The target was a DUF7344 domain-containing protein.

Target sequence: MRRCPIVDRDGVERCTCMVSDVFRLLANDRRRAVVAALEDAENDWRSVDELCKQVGTRTNTSPESAAVELHHIHLPQLEDCGVIEYDAASESVRYYHCELVSKVLTAVETSTTDCRLG

Starting minibinder sequence: NLEGLTPRERYLELKRRLIDLNRLYRDLMNGLIRRYERSMREASAAGASDGVFREVERKFLRAAAIIGKIYLEDRSAILRAM

The two are predicted to dock like this:
Amino acid sequence: MRRCPIVDRDGVERCTCMVSDVFRLLANDRRRAVVAALEDAENDWRSVDELCKQVGTRTNTSPESAAVELHHIHLPQLEDCGVIEYDAASESVRYYHCELVSKVLTAVETSTTDCRLG
Amino acid sequence: NLEGLTPRERYLELKRRLIDLNRLYRDLMNGLIRRYERSMREASAAGASDGVFREVERKFLRAAAIIGKIYLEDRSAILRAM
Repeated sequence: MRRCPIVDRDGVERCTCMVSDVFRLLANDRRRAVVAALEDAENDWRSVDELCKQVGTRTNTSPESAAVELHHIHLPQLEDCGVIEYDAASESVRYYHCELVSKVLTAVETSTTDCRLG
Repeated sequence: NLEGLTPRERYLELKRRLIDLNRLYRDLMNGLIRRYERSMREASAAGASDGVFREVERKFLRAAAIIGKIYLEDRSAILRAM
């Protein structure tokens, strides 16, 4: 069984590194855009406001529309799997890098980005 | 978690995980196939060269191979645990 060992800074296992969970997370186009934006960040922490702007750019949607989906759909799913932590006080998310997530994301995005008309 | 389960409960849990894995793999792959088909239609409408069609197909097949390998390895691990 292959697992992604994501452990938070308190030493608590937060990752659900099951392959099926990664497939679930990355099947949604909008959620892939969220994860891709988090993967591009040099810092582990991103403000939700910055994330919404990047997601909107990646999906050709307004930052306002992206923010609604992010808050109500994508961040909860990512947090439940332990891939992110949300800090309400700073309105920021911390992303926990996972090789399995990165590998599947890259495969999916490579297959689609070259095929899309600009 | 499998710890603390009877042999029958453990088997049923692994079977459930296998069914979930198969369904989620199929969902992800169906999404890739739909995008591949859309990309082919868009390339055709744009009058793209044969090279573009081959590249679209090659990248899809490469992605499918990578994801398929991940799936098969996890499926095998579940079956061995049963």

All structures and outcomes reported here were predicted by a model and, although plausible, have not been verified experimentally.

## Variant 1: p.Ala77Ile

The change p.Ala77Ile enlarged a residue in binder helix 2 that rested against target Met1. The variant scored above the starting design and became the parent, the design on which further changes were made. Ile77 kept no consistent target contact, while binder Ala46 gained one with target Leu117. These contacts did not clearly explain the gain.

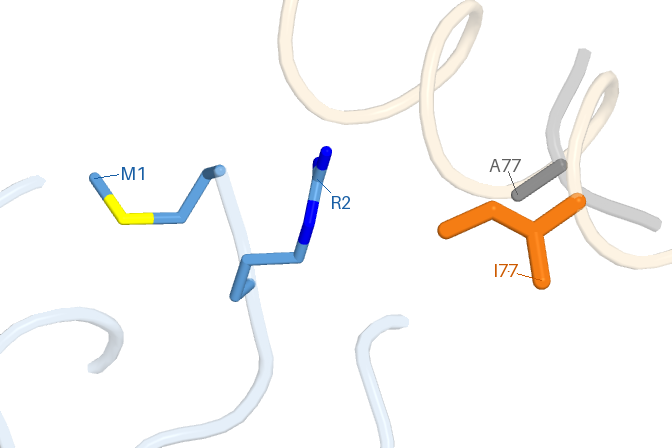
The p.Ala77Ile site near target Met1 and Arg2, with the old side chain in gray, the new one in orange and target residues in blue. Here and below, any dashes link polar atoms that lie close in one sampled model; only those that persist from model to model count as bonds in the text.

## Variant 2: p.Arg17Trp

In binder helix 1, p.Arg17Trp replaced an arginine that lay against target Met18, near the like charge of target Arg3. Predicted affinity decreased sharply, and the parent was retained. The binder could not be placed reliably, suggesting that a rigid indole fitted poorly where a flexible chain had been, despite removing a possible repulsion.

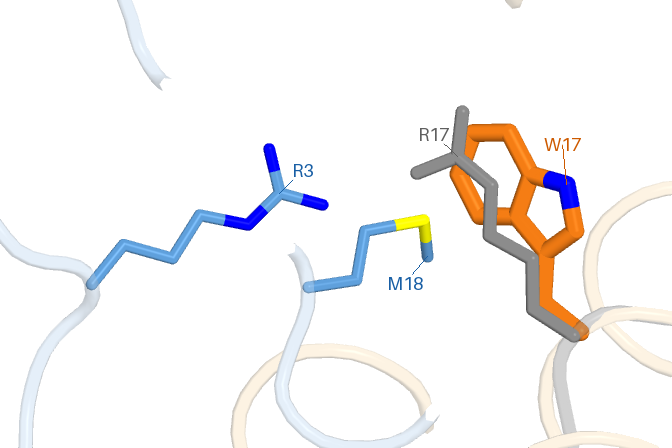
The change p.Arg17Trp overlaid on the parent's pose, with target Arg3 and Met18.

## Variant 3: p.Leu21Asp

Binder Leu21, in helix 1, contacted target Val19, Ser20 and Phe23 before p.Leu21Asp made the position acidic. The change was predicted to be strongly deleterious and was dropped. Asp21 only grazed target Ser20 and Phe23, the binder shifted, and its Leu28 and Ala46 lost contact with target Ala27 and Leu117, respectively. Removing water from a carboxylate beside this largely nonpolar patch was probably costly.

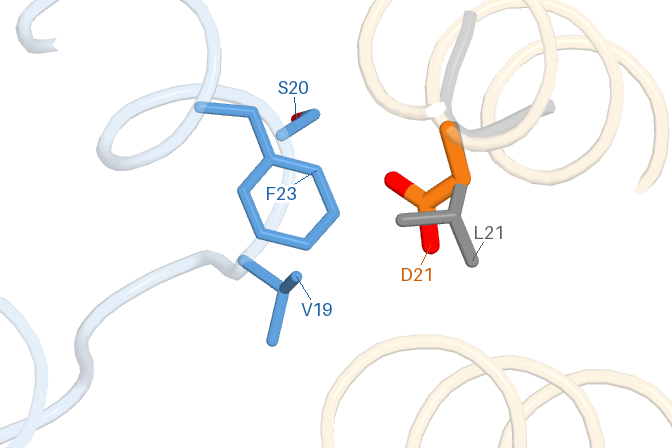
The p.Leu21Asp site with target Val19, Ser20 and Phe23.

## Variant 4: p.Asp74Phe

With p.Asp74Phe, an aromatic ring replaced a binder helix 2 aspartate that touched target Val19. This variant scored far below the parent and was set aside. No dependable binding arrangement emerged. The ring may have been too large for the site, even next to a hydrophobic target residue.

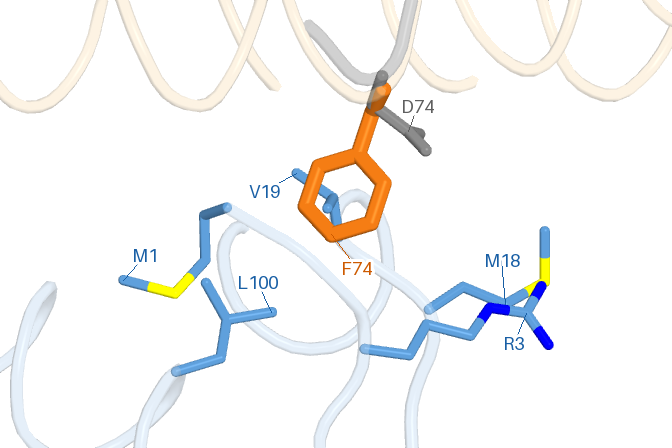
The change p.Asp74Phe superimposed on the parent's pose, near target Met1, Met18, Val19 and Leu100.

## Variant 5: p.Arg35Trp

The change p.Arg35Trp removed a binder helix 1 arginine that formed a salt bridge with target Asp29 while lying close to positively charged target Arg32. A large decrease in predicted affinity followed, so the arginine stayed. The binder's placement became uncertain, possibly through loss of the charge, the bulk of the ring, or both.

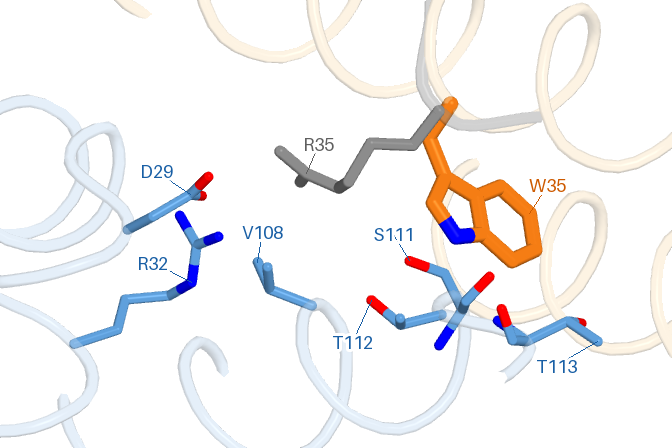
The change p.Arg35Trp laid over the parent's pose, with target Asp29, Arg32, Val108 and Thr112.

## Variant 6: p.Leu24Asp

Binder Leu24, which lay against target Ser20 and Arg24 from helix 1, was exchanged in p.Leu24Asp. Predicted affinity increased, and this variant became the parent. Asp24 touched the same two residues, while the contact between binder Ala46 and target Leu117 disappeared. A short acidic side chain plausibly suited these polar, positively charged surroundings better than leucine, although no salt bridge was seen.

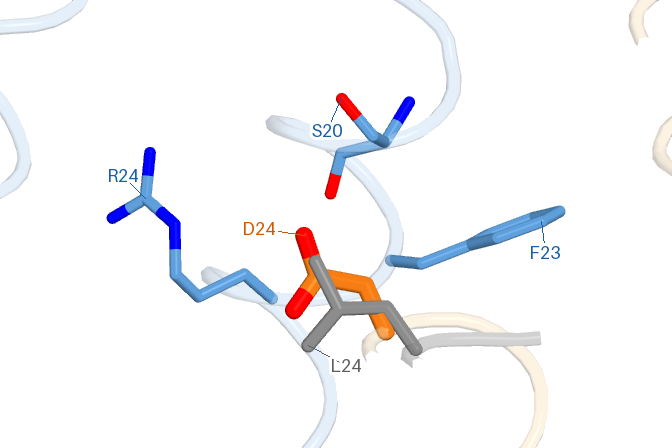
The p.Leu24Asp site with target Ser20, Phe23 and Arg24.

## Variant 7: p.Gly31Val

In p.Gly31Val, a side chain was added at a binder helix 1 glycine that had no persistent target contact. The change was predicted to be beneficial and was carried forward. Val31 settled against target Ala27, and target Ser111 gained both a hydrogen bond from binder Arg35 and a contact with binder Ala63. Valine probably filled a gap and helped seat the neighboring interface.

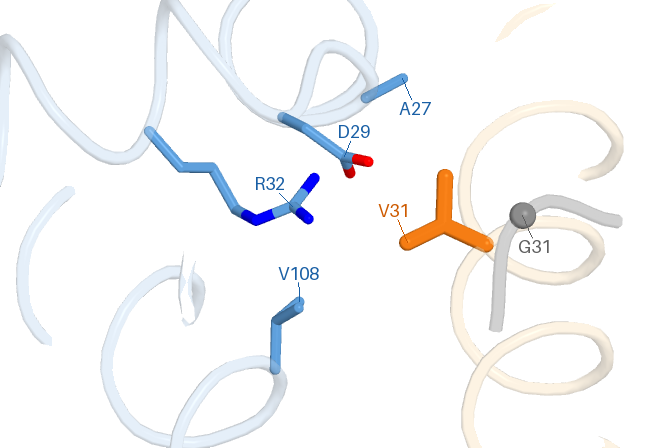
The p.Gly31Val site with target Ala27, Asp29, Arg32 and Val108.

## Variant 8: p.Lys59Gln

The change p.Lys59Gln removed the charge from a binder helix 2 residue lying along target Ser111, Thr112 and Thr113. The variant scored about level with the parent, which was kept. Gln59 formed a hydrogen bond to the backbone of target Thr112, perhaps only compensating for the packing that lysine had provided.

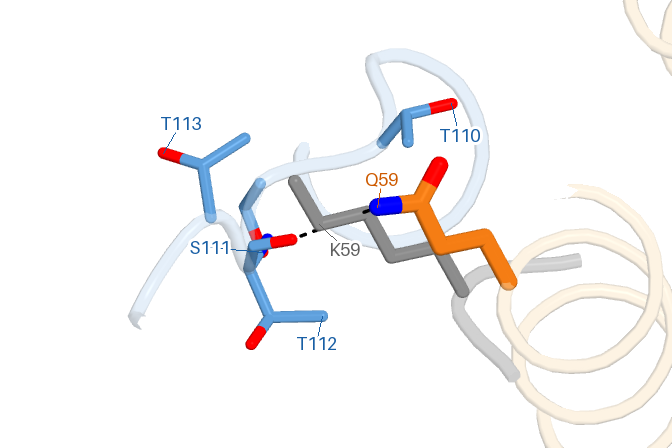
The p.Lys59Gln site with target Thr110, Ser111, Thr112 and Thr113.

## Variant 9: p.Asp24Phe

Binder position 24 was altered again by p.Asp24Phe, replacing the aspartate beside target Ser20 and Arg24. Predicted affinity decreased steeply, and Asp24 was retained. The model gave no trustworthy arrangement of the complex. The order of aspartate, then leucine, then phenylalanine suggested that this polar site disfavored increasing hydrophobic bulk.

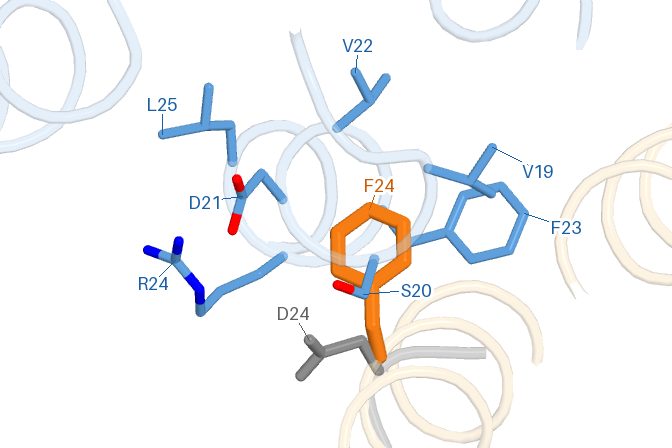
The change p.Asp24Phe overlaid on the parent's pose, with target residues Val19 through Leu25.

## Variant 10: p.Tyr71Phe

Binder Tyr71, in helix 2, leaned on target Phe23, and p.Tyr71Phe deleted its hydroxyl group. The change was predicted to be neutral and was not adopted. Phe71 maintained the contact, implying that the aromatic ring supplied the interaction and the hydroxyl added little.

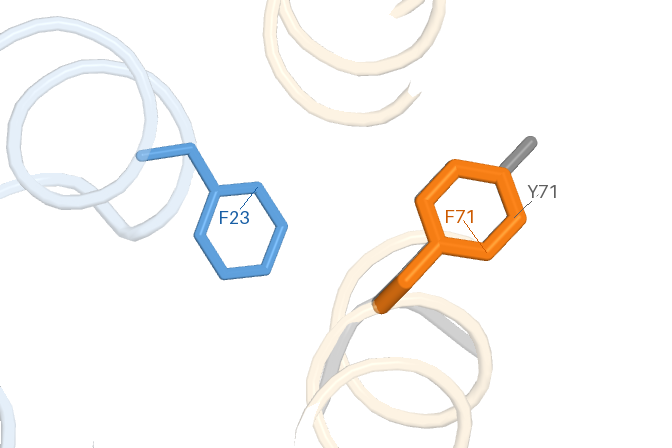
The p.Tyr71Phe site with target Phe23.

## Variant 11: p.Leu28Gln

The change p.Leu28Gln put a polar amide in binder helix 1 where leucine had nestled against target Phe23 and Ala27. The variant scored far below the parent and was discarded. Its binding geometry could not be established with confidence. Since the two side chains are similar in size, the likely problem was an amide lacking hydrogen-bond partners on a nonpolar surface.

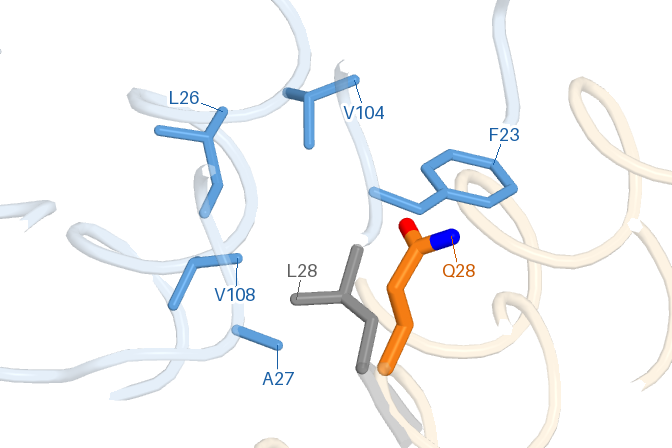
The change p.Leu28Gln superimposed on the parent's pose, with target Phe23, Leu26, Ala27, Val104 and Val108.

## Variant 12: p.Arg38Ala

Binder Arg38, a helix 1 residue without a stable target contact, was shortened by p.Arg38Ala. Predicted affinity was essentially unchanged, and the parent stood. Alanine did not engage the target either, consistent with a position outside the main interface.

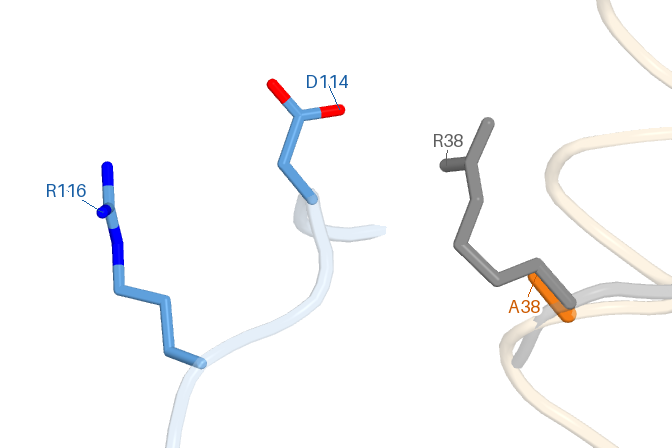
The p.Arg38Ala site with target Asp114 and Arg116.

## Variant 13: p.Leu21Ala

In p.Leu21Ala, the binder leucine touching target Val19, Ser20 and Phe23 was trimmed to a methyl side chain. This variant scored on a par with the parent, so Leu21 remained. Ala21 merely brushed target Ser20. The leucine's packing therefore appeared dispensable, and the earlier penalty for aspartate more likely came from the introduced charge than from lost contacts.

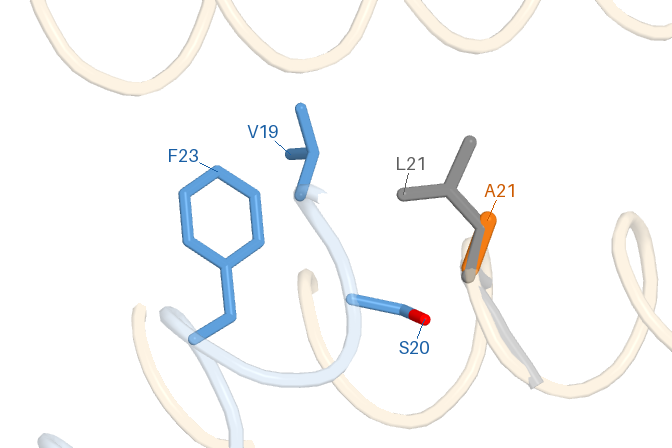
The p.Leu21Ala site with target Val19, Ser20 and Phe23.

## Variant 14: p.Arg35Lys

The change p.Arg35Lys preserved the positive charge at binder position 35. In this parent, the arginine lay near target Arg32, contacted target Val108 and Thr112, and hydrogen-bonded to the target's Ser111, Thr112 and Val108 backbone. The substitution was predicted to be neutral and was not kept. Lys35 remained near target Arg32 and against target Val108 but lacked the hydrogen bonds. Together with the tryptophan result, this suggested that a flexible, cationic chain mattered more than those particular bonds.

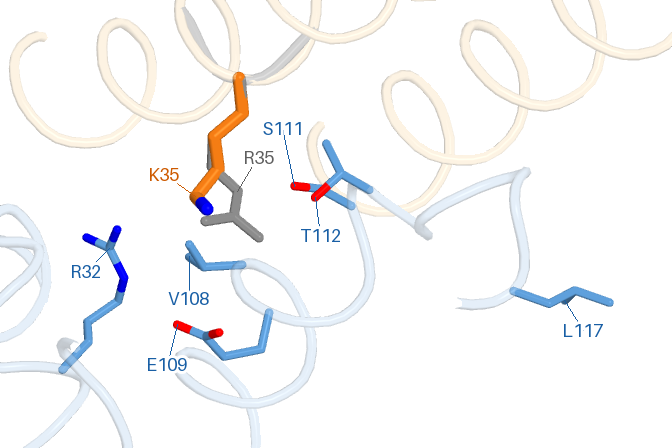
The p.Arg35Lys site with target Arg32, Val108, Ser111 and Thr112.

## Variant 15: p.Arg38Lys

With p.Arg38Lys, one basic residue replaced another at binder position 38, where arginine had no lasting target contact. The variant scored about the same as the parent, which was retained. Lys38 also found no regular partner, so the exchange probably left the interface undisturbed.

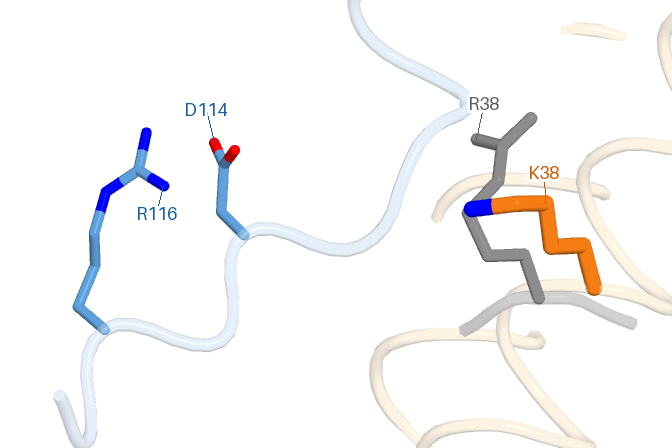
The p.Arg38Lys site with target Asp114 and Arg116.

## Variant 16: p.Arg38Tyr

The same unengaged binder arginine gave way to an aromatic residue in p.Arg38Tyr. Predicted affinity hardly moved, and the change was not carried forward. Tyr38 did reach target Leu117, but a peripheral contact with a potentially mobile loop may have been worth little.

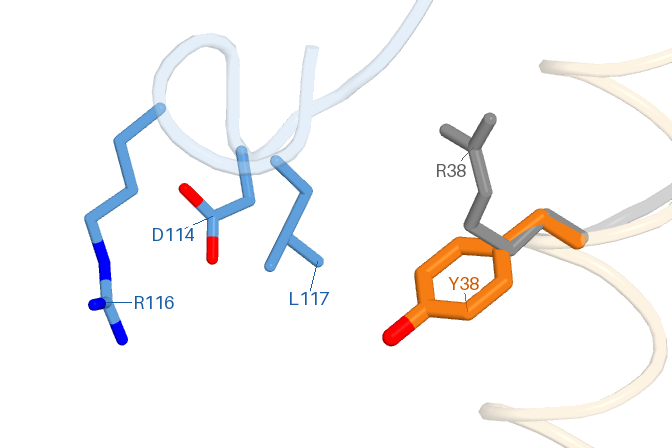
The p.Arg38Tyr site with target Asp114, Arg116 and Leu117.

## Variant 17: p.Lys59Asn

The change p.Lys59Asn substituted a short amide for the binder lysine that ran along target Ser111, Thr112 and Thr113. It was predicted to be neutral, leaving the parent in place. Asn59 touched only target Ser111. As with glutamine, the result suggested that neither the lysine's charge nor its full reach was needed.

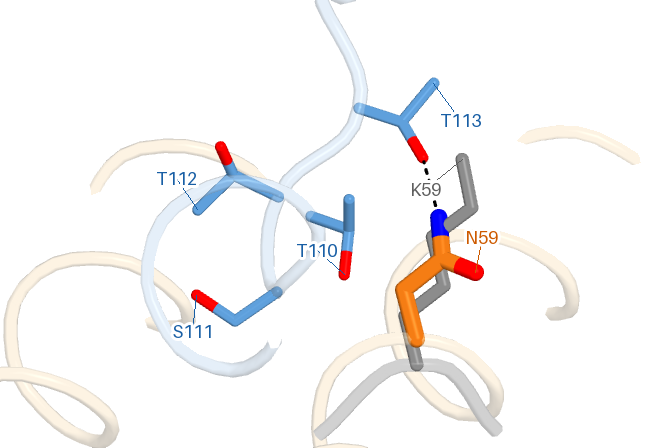
The p.Lys59Asn site with target Thr110, Ser111, Thr112 and Thr113.

## Final design and target preferences

The best design was variant 7, carrying p.Leu24Asp/p.Gly31Val/p.Ala77Ile. It scored far above the starting design, and its interface was predicted with confidence.

Final sequence: NLEGLTPRERYLELKRRLIDLNRDYRDLMNVLIRRYERSMREASAAGASDGVFREVERKFLRAAAIIGKIYLEDRSIILRAM

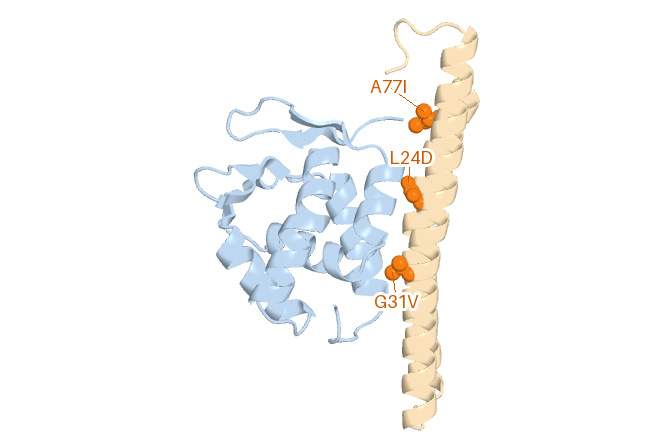
The whole final complex, with the target in pale blue, the binder in pale orange and side chains that differ from the start as orange spheres.

The predictions favored a binder whose two interface helices covered the nonpolar surface around target Phe23. Binder Leu21, Tyr25, Leu28, Ile67, Ile70 and Tyr71 all touched that residue, while binder Leu32 and Ile66 extended the coverage to target Val108 and Ala107, respectively. Of those varied, position 28 appeared to need a hydrophobic side chain, position 21 accepted leucine or alanine, and position 71 accepted tyrosine or phenylalanine. The roles of the others rested on contacts alone.

Around this core, the model preferred a short acidic residue at binder position 24, valine over glycine at 31, and arginine or lysine at 35. Isoleucine was favored over alanine at 77 and touched target Met1 in the final complex, though the basis of its advantage remained unclear. Binder positions 38 and 59 tolerated every substitution tried, without gain.

The predictions argued against a negative charge at binder position 21, a polar amide at 28, and large aromatic rings in place of the charged residues at 17, 24, 35 and 74. Overall, they favored nonpolar side chains over target Phe23 and Ala27, bordered by compact or flexible charged ones.